Changing a nanobody against a DinB family protein

The target was a DinB family protein from an Armatimonadota bacterium.

Target sequence: MTLPLPACLYLVNSLDNTPAALTALLSPLPTNDPIWDTSPDPDRFPLREIVAHLADWEDVWRERLERTLIEDNPLIPRPDINQRAEKQGYADADPQESLAHFQERRVRLTTWLRSLPTDAWSRPARFDRMGDLTMDGLVALALAHDSYHVRQISEWLAAD

Starting nanobody, numbered sequentially along the chain: QVQLVESGGGSAQPGGSLRLSCAVSGSIDRILFMGWFRQAPGKQRELVARIHIGDGYPNYADSVKGRFTISRDNGWNTVYLQSNSLKPEDSAVYYCNVIVYNDERGRRERYWGQGTQVTVSS

Modelled complex:
């Protein structure tokens, strides 16, 4: 079941809101400050790594969506987040650089999504552990992922 | 206070091997990562290898994959870097690095060793 195009475009518009939310929460923080390593426990990403993760996942979301356009009902796997975090060097990331990369990649993503023909939104994929989805559902999951991490950042900041 | 003591540096010929060690001691709540960085003259400090203590997965810089192996002892207090097939480009000061979690501050904190020189003759 696929959303009508205006609803799909509303999802795309909502994706554009995430960079502004991150800027509002994080632009007041000093550069090169220990606050970027704040976490409520040792097993959770600190602020530095949450932002690095958001920037990195732009590539993951873009690949998932591109595969859904190109392949016939692909099986889209879930990366091991901890292994990817180490490979991509989240622990060493510059949070201002990560924020800038997230913003640039998000603008490119939403520009691309708005260029898609109407029938692209109904293309199916099998998303590991989430079941059968169409392109609109994958975009909605990307938005939900944003929301989870915006809330997470807000919680880490409030606890500090 | 966390203390890091590095050893095992020195000179090698191309194709040779060195084993670096880093012993970690002091008041440590929880070590999350142990690893090695290096810095050659005129270059930025770069990651060589890191191991996540909880799941044991190593991560390596592309330039050392297949030649270097990071490991730790069962006591959780010493990390090793077995550096094989050494090249002149591996010449650098090698620094041990640990990332710990400070429960009182709710933050991850980094500690560095003093560095140990590795020199591979050209």
């Amino acid at each position: 079941m696929t959303l009508p195009l205006p609803a799909c475009l509303y999802l795309v518009n909502s994706l554009d809101n995430t960079p502004a939310a991150l800027t509002a929460l994080l632009s007041p923080l000093p550069t090169n400050d220990p606050i970027w390593d704040t976490s409520p426990d040792p097993d959770r990403f600190p602020l530095r790594e949450i932002v690095a993760h958001l920037a990195d996942w732009e590539d993951v979301w873009r690949e998932r969506l591109e595969r859904t356009l190109i392949e016939d009902n692909p099986l889209i796997p879930r990366p091991d987040i901890n292994q990817r975090a180490e490979k991509q060097g989240y622990a060493d990331a510059d949070p201002q650089e990560s924020l800038a990369h997230f913003q640039e990649r998000r603008v490119r993503l939403t520009t691309w999504l708005r260029s898609l023909p109407t029938d692209a939104w109904s293309r199916p994929a099998r998303f590991d552990r989430m079941g059968d989805l169409t392109m609109d559902g994958l975009v909605a999951l990307a938005l939900a992922h944003d929301s989870y991490h915006v809330r997470q950042i807000s919680e880490w900041l409030a606890a500090d | 206070q966390v203390q890091l003591v590095e050893s095992g540096g020195g000179s090698a010929q191309p194709g040779g091997s060195l084993r670096l060690s880093c012993a970690v001691s002091g008041s440590i709540d929880r070590i999350l990562f142990m690893g090695w960085f290096r810095q050659a003259p005129g270059k930025q400090r770069e990651l060589v290898a890191r191991i996540h203590i909880g799941d044991g997965y190593p991560n390596y810089a592309d330039s050392v994959k297949g030649r270097f192996t990071i490991s730790r002892d069962n006591g959780w207090n010493t990390v090793y870097l077995q550096s094989n097939s050494l090249k002149p480009e591996d010449s650098a000061v090698y620094y041990c690095n640990v990332i710990v979690y400070n429960d009182e501050r709710g933050r991850r904190e980094r500690y560095w060793g003093q560095g140990t020189q590795v020199t591979v003759s050209s």

Every structure and binding outcome described here was computed rather than measured.

The first variant combined F33R and R108H. In the binder, Phe33 (CDR1) lay against target Glu86, while Arg108 (CDR3) touched target Asp37, Pro42, Pro46 and Glu49. The pair was predicted to benefit binding and was carried forward. Arg33 formed salt bridges with Glu49 and Glu86, and His108 kept only the Asp37 and Pro46 contacts. A positive charge at position 33 probably suited these acidic neighbours.

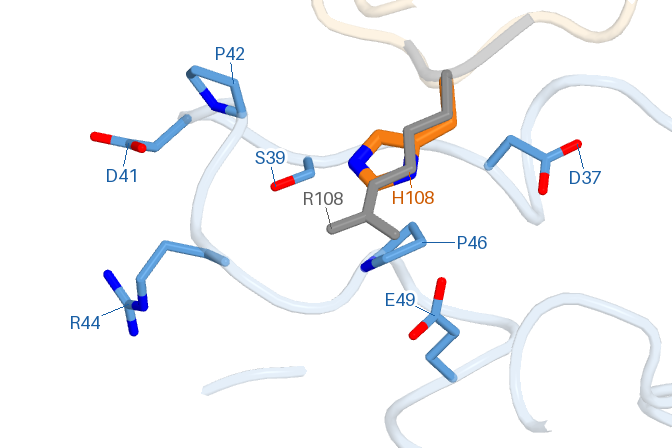
R108H near target Asp37, Pro46 and Glu49, with the old side chain gray, the new one orange and target residues blue. Throughout, dashed lines are the polar contacts of just the one model drawn; a bond that most other predictions lack is treated as absent in the text.

Next came R30N, L32P, D55R and R110F. Arg30 and Leu32 adjoined target Pro42, Asp55 grazed target Asn82, and Arg110 bonded to target Ala91 and Asp92. This variant was expected to bind far less avidly than the best design so far. No reliable complex emerged; phenylalanine could not pair with Asp92, one possible cause.

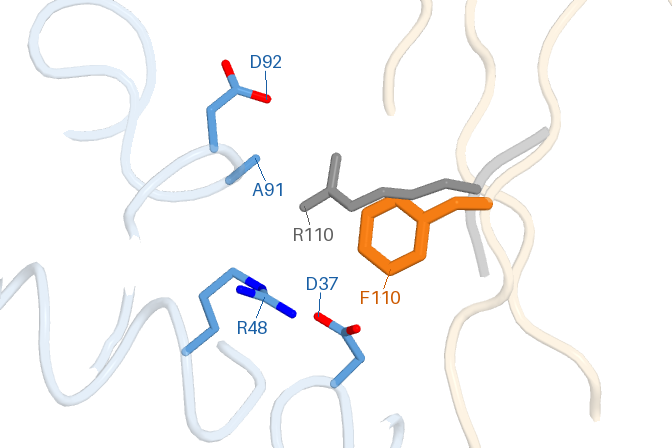
R110F overlaid on the earlier pose, near target Ala91 and Asp92.

R33K, Y101V, R107I and H108P altered Arg33's acidic pairing and three CDR3 residues: Tyr101 along target Ser39 to Pro42, Arg107 against target Pro34, Asp37 and Asp160, and His108 on target Asp37. The modelled interaction was strongly disfavoured, and placement was uncertain. Proline lacks a backbone NH, so it may have disrupted the backbone pairing with Asp37.

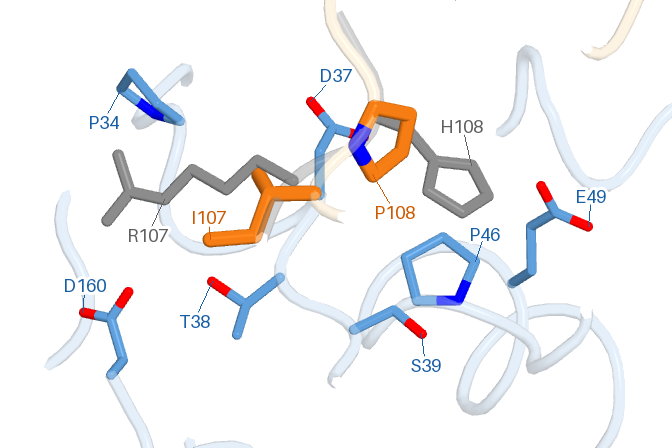
H108P and R107I overlaid on the earlier pose, near target Pro34, Asp37 and Pro46.

N59K and H108W replaced Asn59 (CDR2), hydrogen-bonded to the backbone of target Glu86, and His108, resting on target Pro46. The prediction was a much poorer binder with no dependable pose. Either larger side chain may have fitted badly.

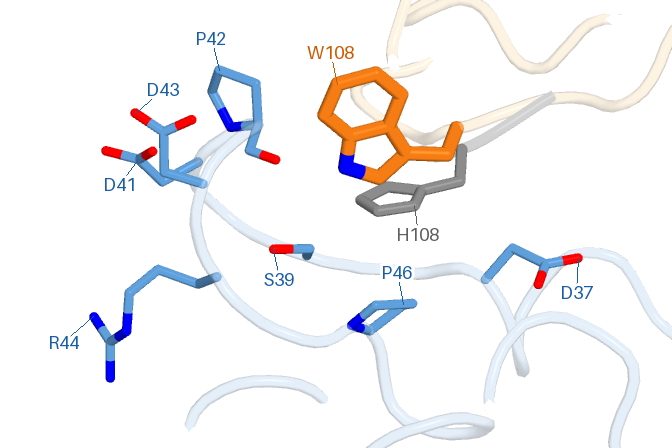
H108W overlaid on the earlier pose, near target Asp37 and Pro46.

R50H and R110Q changed Arg50 (CDR2) and Arg110, both salt-bridged to target Asp92. Predicted binding was severely impaired. The binder could not be placed reliably, plausibly because Asp92 lost its positive partners.

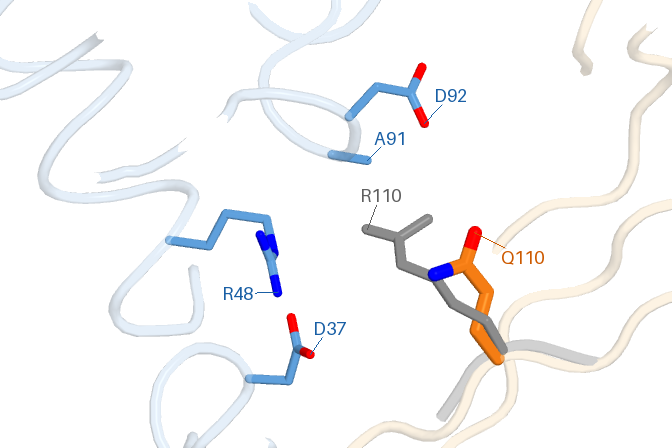
R110Q overlaid on the earlier pose, near target Ala91 and Asp92.

I99N and R107S changed CDR3's Ile99, which brushed target Ala91, and Arg107, which lay over target Pro34 and Asp37. They were likely very detrimental to binding, by prediction. Asn99 still brushed Ala91, but Ser107 only skimmed Asp37 and Thr38. Small polar replacements may have left this area poorly filled.

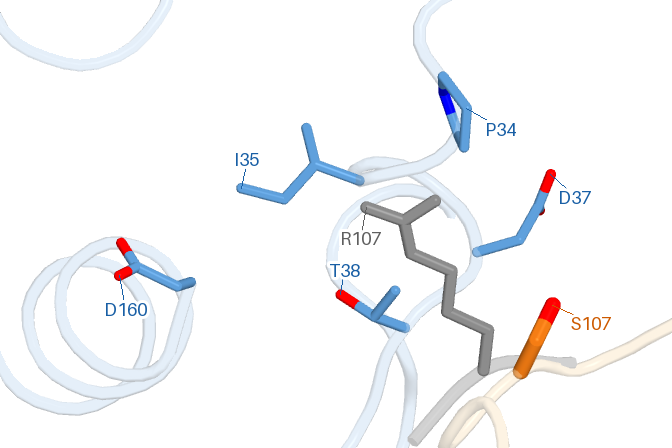
R107S near target Pro34, Asp37 and Thr38.

Y57I and Y101L replaced Tyr57 (CDR2), which contacted target Asp80, Asn82 and Gln83, and Tyr101, hydrogen-bonded to the target backbone from Ser39 to Asp41. The variant was expected to bind far less avidly and had no trustworthy pose. Neither aliphatic side chain could supply tyrosine's hydrogen bonds, a possible explanation.

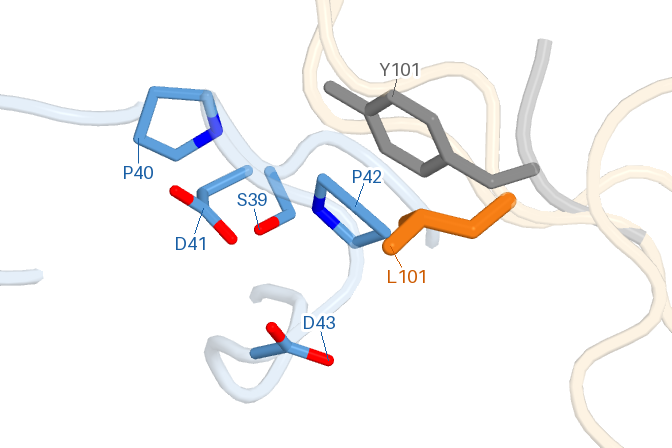
Y101L overlaid on the earlier pose, near target Ser39 to Asp43.

R33W and R107L exchanged arginines paired with target Glu49 and Glu86, and with target Asp160, respectively. The computed interaction was heavily disfavoured, with no clear binding geometry. Bulky, uncharged tryptophan perhaps suited the glutamates poorly.

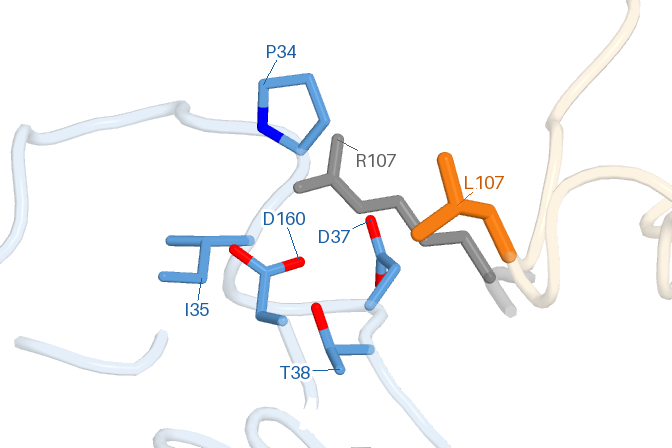
R107L overlaid on the earlier pose, near target Pro34, Asp37 and Asp160.

R33T and Y101F again changed Arg33, beside the target glutamates, and Tyr101, on target Ser39 to Pro42. They were predicted to leave a far poorer binder, of uncertain placement. Phenylalanine kept the ring without the hydroxyl, but the lost charge at position 33 could equally have been responsible.

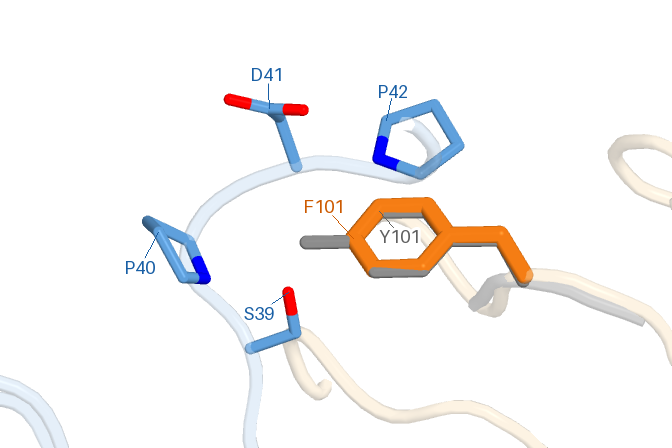
Y101F near target Ser39 to Pro42.

H52I, Y101A, R107L and R110V replaced His52 (CDR2), against target Glu86, and the CDR3 residues holding target Ser39 to Pro42, Asp37 and Asp92. Modelled binding was badly impaired, and no pose was convincing. Removing so many polar groups probably mismatched this acidic surface.

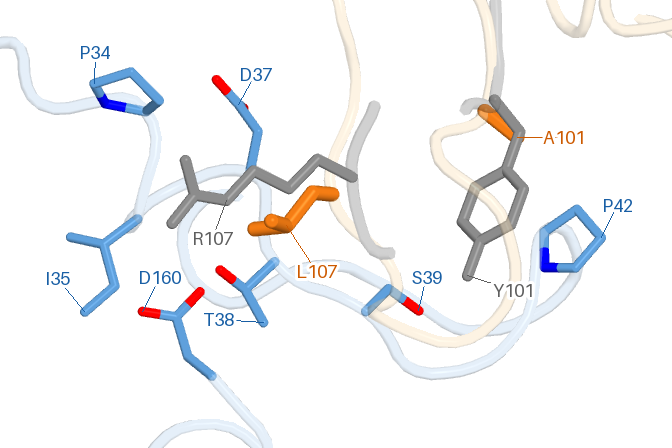
R107L and Y101A overlaid on the earlier pose, near target Asp37, Ser39 and Pro42.

D103Y and G106K changed CDR3's Asp103, which had no lasting target contact, and Gly106, paired backbone to backbone with target Ser39. The changes were predicted to help binding and became part of the best design so far. Tyr103 settled against target Pro42, and Lys106 kept the backbone bond. Aromatic rings pack well against proline, and the added net positive charge may also have helped.

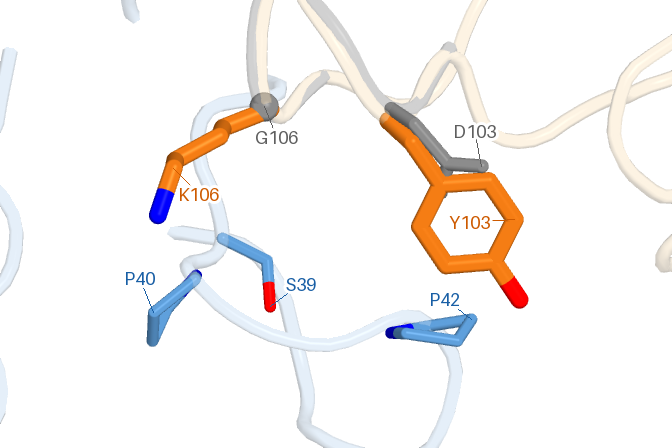
G106K and D103Y near target Ser39, Pro40 and Pro42.

Y57H and Y101V replaced the tyrosines lying against target Gln83 and target Ser39 to Pro42. This variant was expected to bind much less avidly. His57 lost steady contact, and Val101 reached only Pro42, without the backbone hydrogen bonds. Both side chains were probably too short for tyrosine's role.

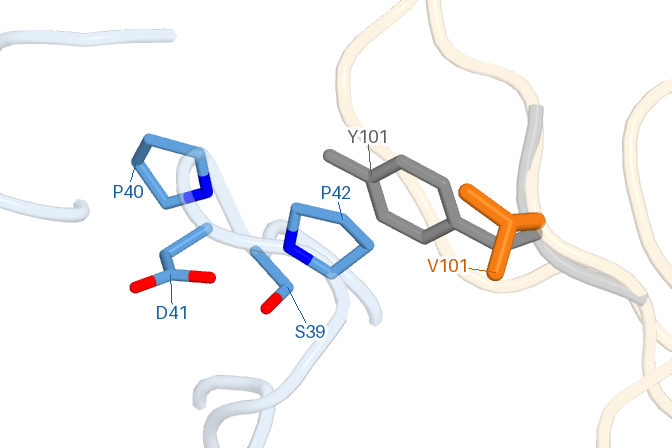
Y101V near target Ser39 to Pro42.

R30S, N102D, Y103D and R107L changed Arg30 (on target Pro42 and Asp43), Asn102 (without steady contact), Tyr103 (on Pro42) and Arg107 (on target Pro34, Asp37 and Asp160). The modelled interaction was disfavoured. Of the replacements, only Leu107 held the target, at Pro34 and Thr38. Uncovering Pro42 and adding negative charge may both have hurt.

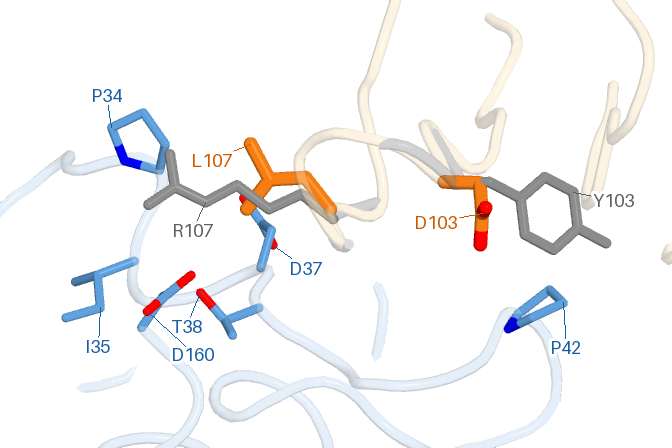
R107L and Y103D near target Pro34, Thr38 and Pro42.

M34L, H52K, P58L and R107I followed. Met34 and Pro58 made no steady contact, His52 touched target Glu86, and Arg107 touched target Pro34, Asp37 and Asp160. The prediction was a better binder, and all four changes were kept. Lys52 stayed against Glu86, while Ile107 lay on Asp37 alone. The contacts did not explain the gain, but the Asp160 salt bridge was apparently dispensable.

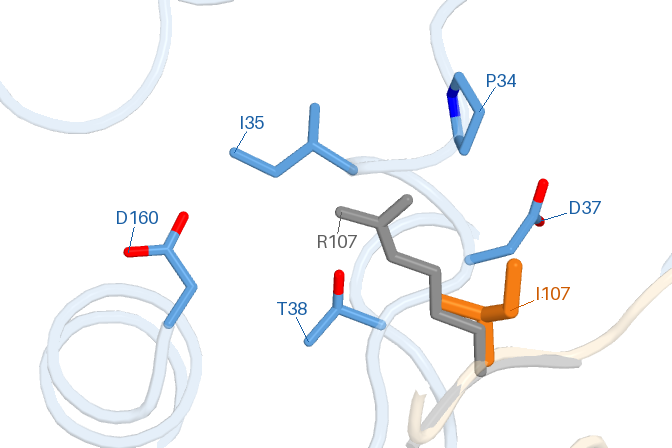
R107I near target Pro34, Asp37 and Asp160.

K52Y and Y57R changed Lys52, against target Glu86, and Tyr57, against target Gln83 and Glu86. Predicted binding was sharply impaired. Tyr52 hydrogen-bonded to Glu86 and Arg57 met target Asn82, but binder Arg50 switched from Asp92 to Glu86, and Asn59 lost its hydrogen bond. This rearrangement probably cost more than the new contacts returned.

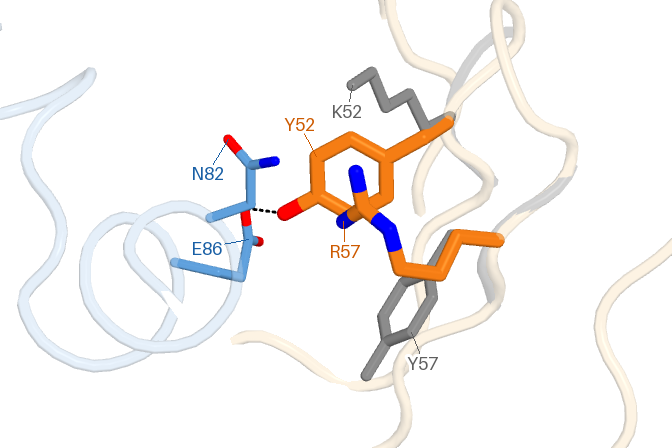
Y57R and K52Y near target Asn82 and Glu86, with the old binder overlaid on the new pose.

L32F and Y103I changed Leu32 (CDR1), which grazed target Pro42, and Tyr103, which rested on it. They were predicted to be detrimental. Phe32 reached Pro42, but Ile103 and Arg30 no longer did, and Tyr101 lost its bonds to target Pro40 and Asp41. The new ring may have displaced better-placed neighbours.

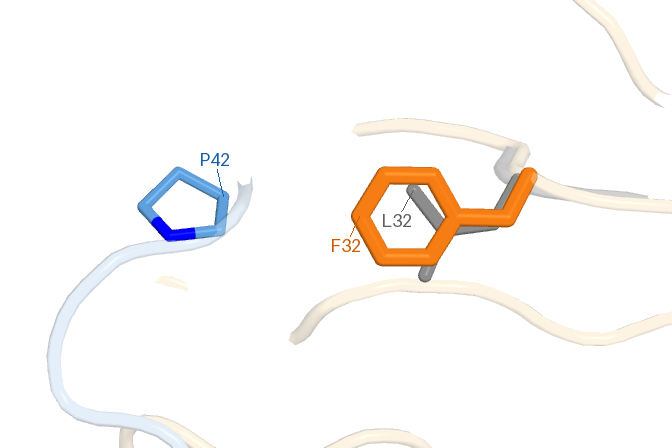
L32F near target Pro42.

R50I, Y57D, Y101N and K106N replaced residues contacting target Asp92, Gln83 and Glu86, Ser39 to Pro42, and Ser39, respectively. The variant was expected to bind far less avidly and gave no credible complex. Losing a salt bridge and two rings while placing an acid near Glu86 could account for that.

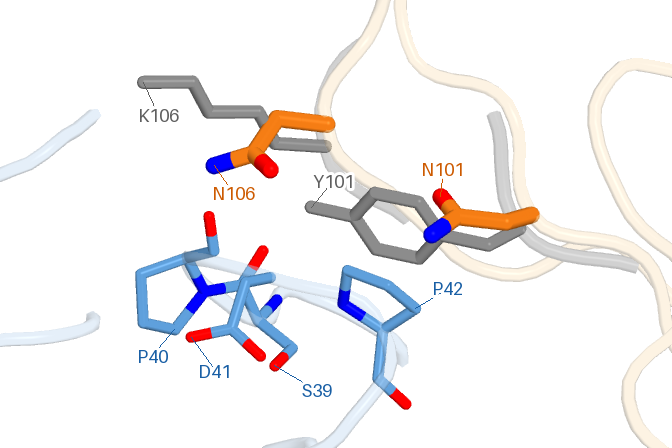
Y101N and K106N overlaid on the earlier pose, near target Ser39 to Pro42.

L32T and R110G changed Leu32, at the edge of target Pro42, and Arg110, bonded to target Ala91 and Asp92. The computed interaction was disfavoured. Thr32 still grazed Pro42, whereas Gly110 lost contact, pointing to Arg110 as the likelier cause.

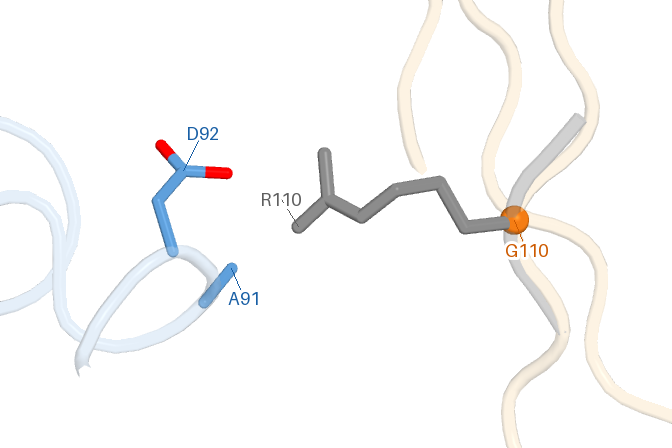
R110G near target Ala91 and Asp92.

The best design overall carried F33R, M34L, H52K, P58L, D103Y, G106K, R107I and R108H. It was predicted to bind far better than the starting nanobody, with a confidently modelled interface.

Final sequence: QVQLVESGGGSAQPGGSLRLSCAVSGSIDRILRLGWFRQAPGKQRELVARIKIGDGYLNYADSVKGRFTISRDNGWNTVYLQSNSLKPEDSAVYYCNVIVYNYERKIHERYWGQGTQVTVSS

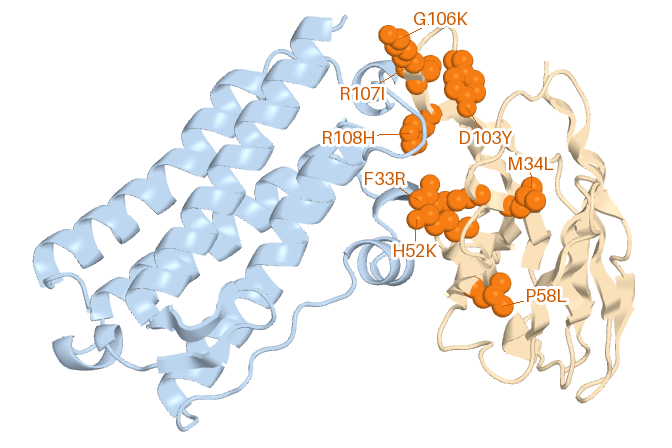
The final complex, with the target pale blue, the binder pale orange and side chains differing from the start as orange spheres.

The predictions favour a binder that meets this target's acids with positive side chains: Arg33 at target Glu86, Arg50 and Arg110 at Asp92, and Arg30 at Asp43. Binder Lys52, Tyr57 and Asn59 complete the surface around Glu86. Along the target loop from Ser39 to Pro42, they favour Tyr101 for its ring and hydroxyl, and Tyr103 against the proline. Binder positions 106 and 108 need to preserve backbone bonds to target Ser39 and Asp37, while isoleucine can serve at 107.

They argue against replacing Tyr57 or Tyr101, removing the arginines at 33, 50 or 110, adding acidic residues, or putting proline or tryptophan at 108. Because changes always came in groups, each single-position preference remains an inference.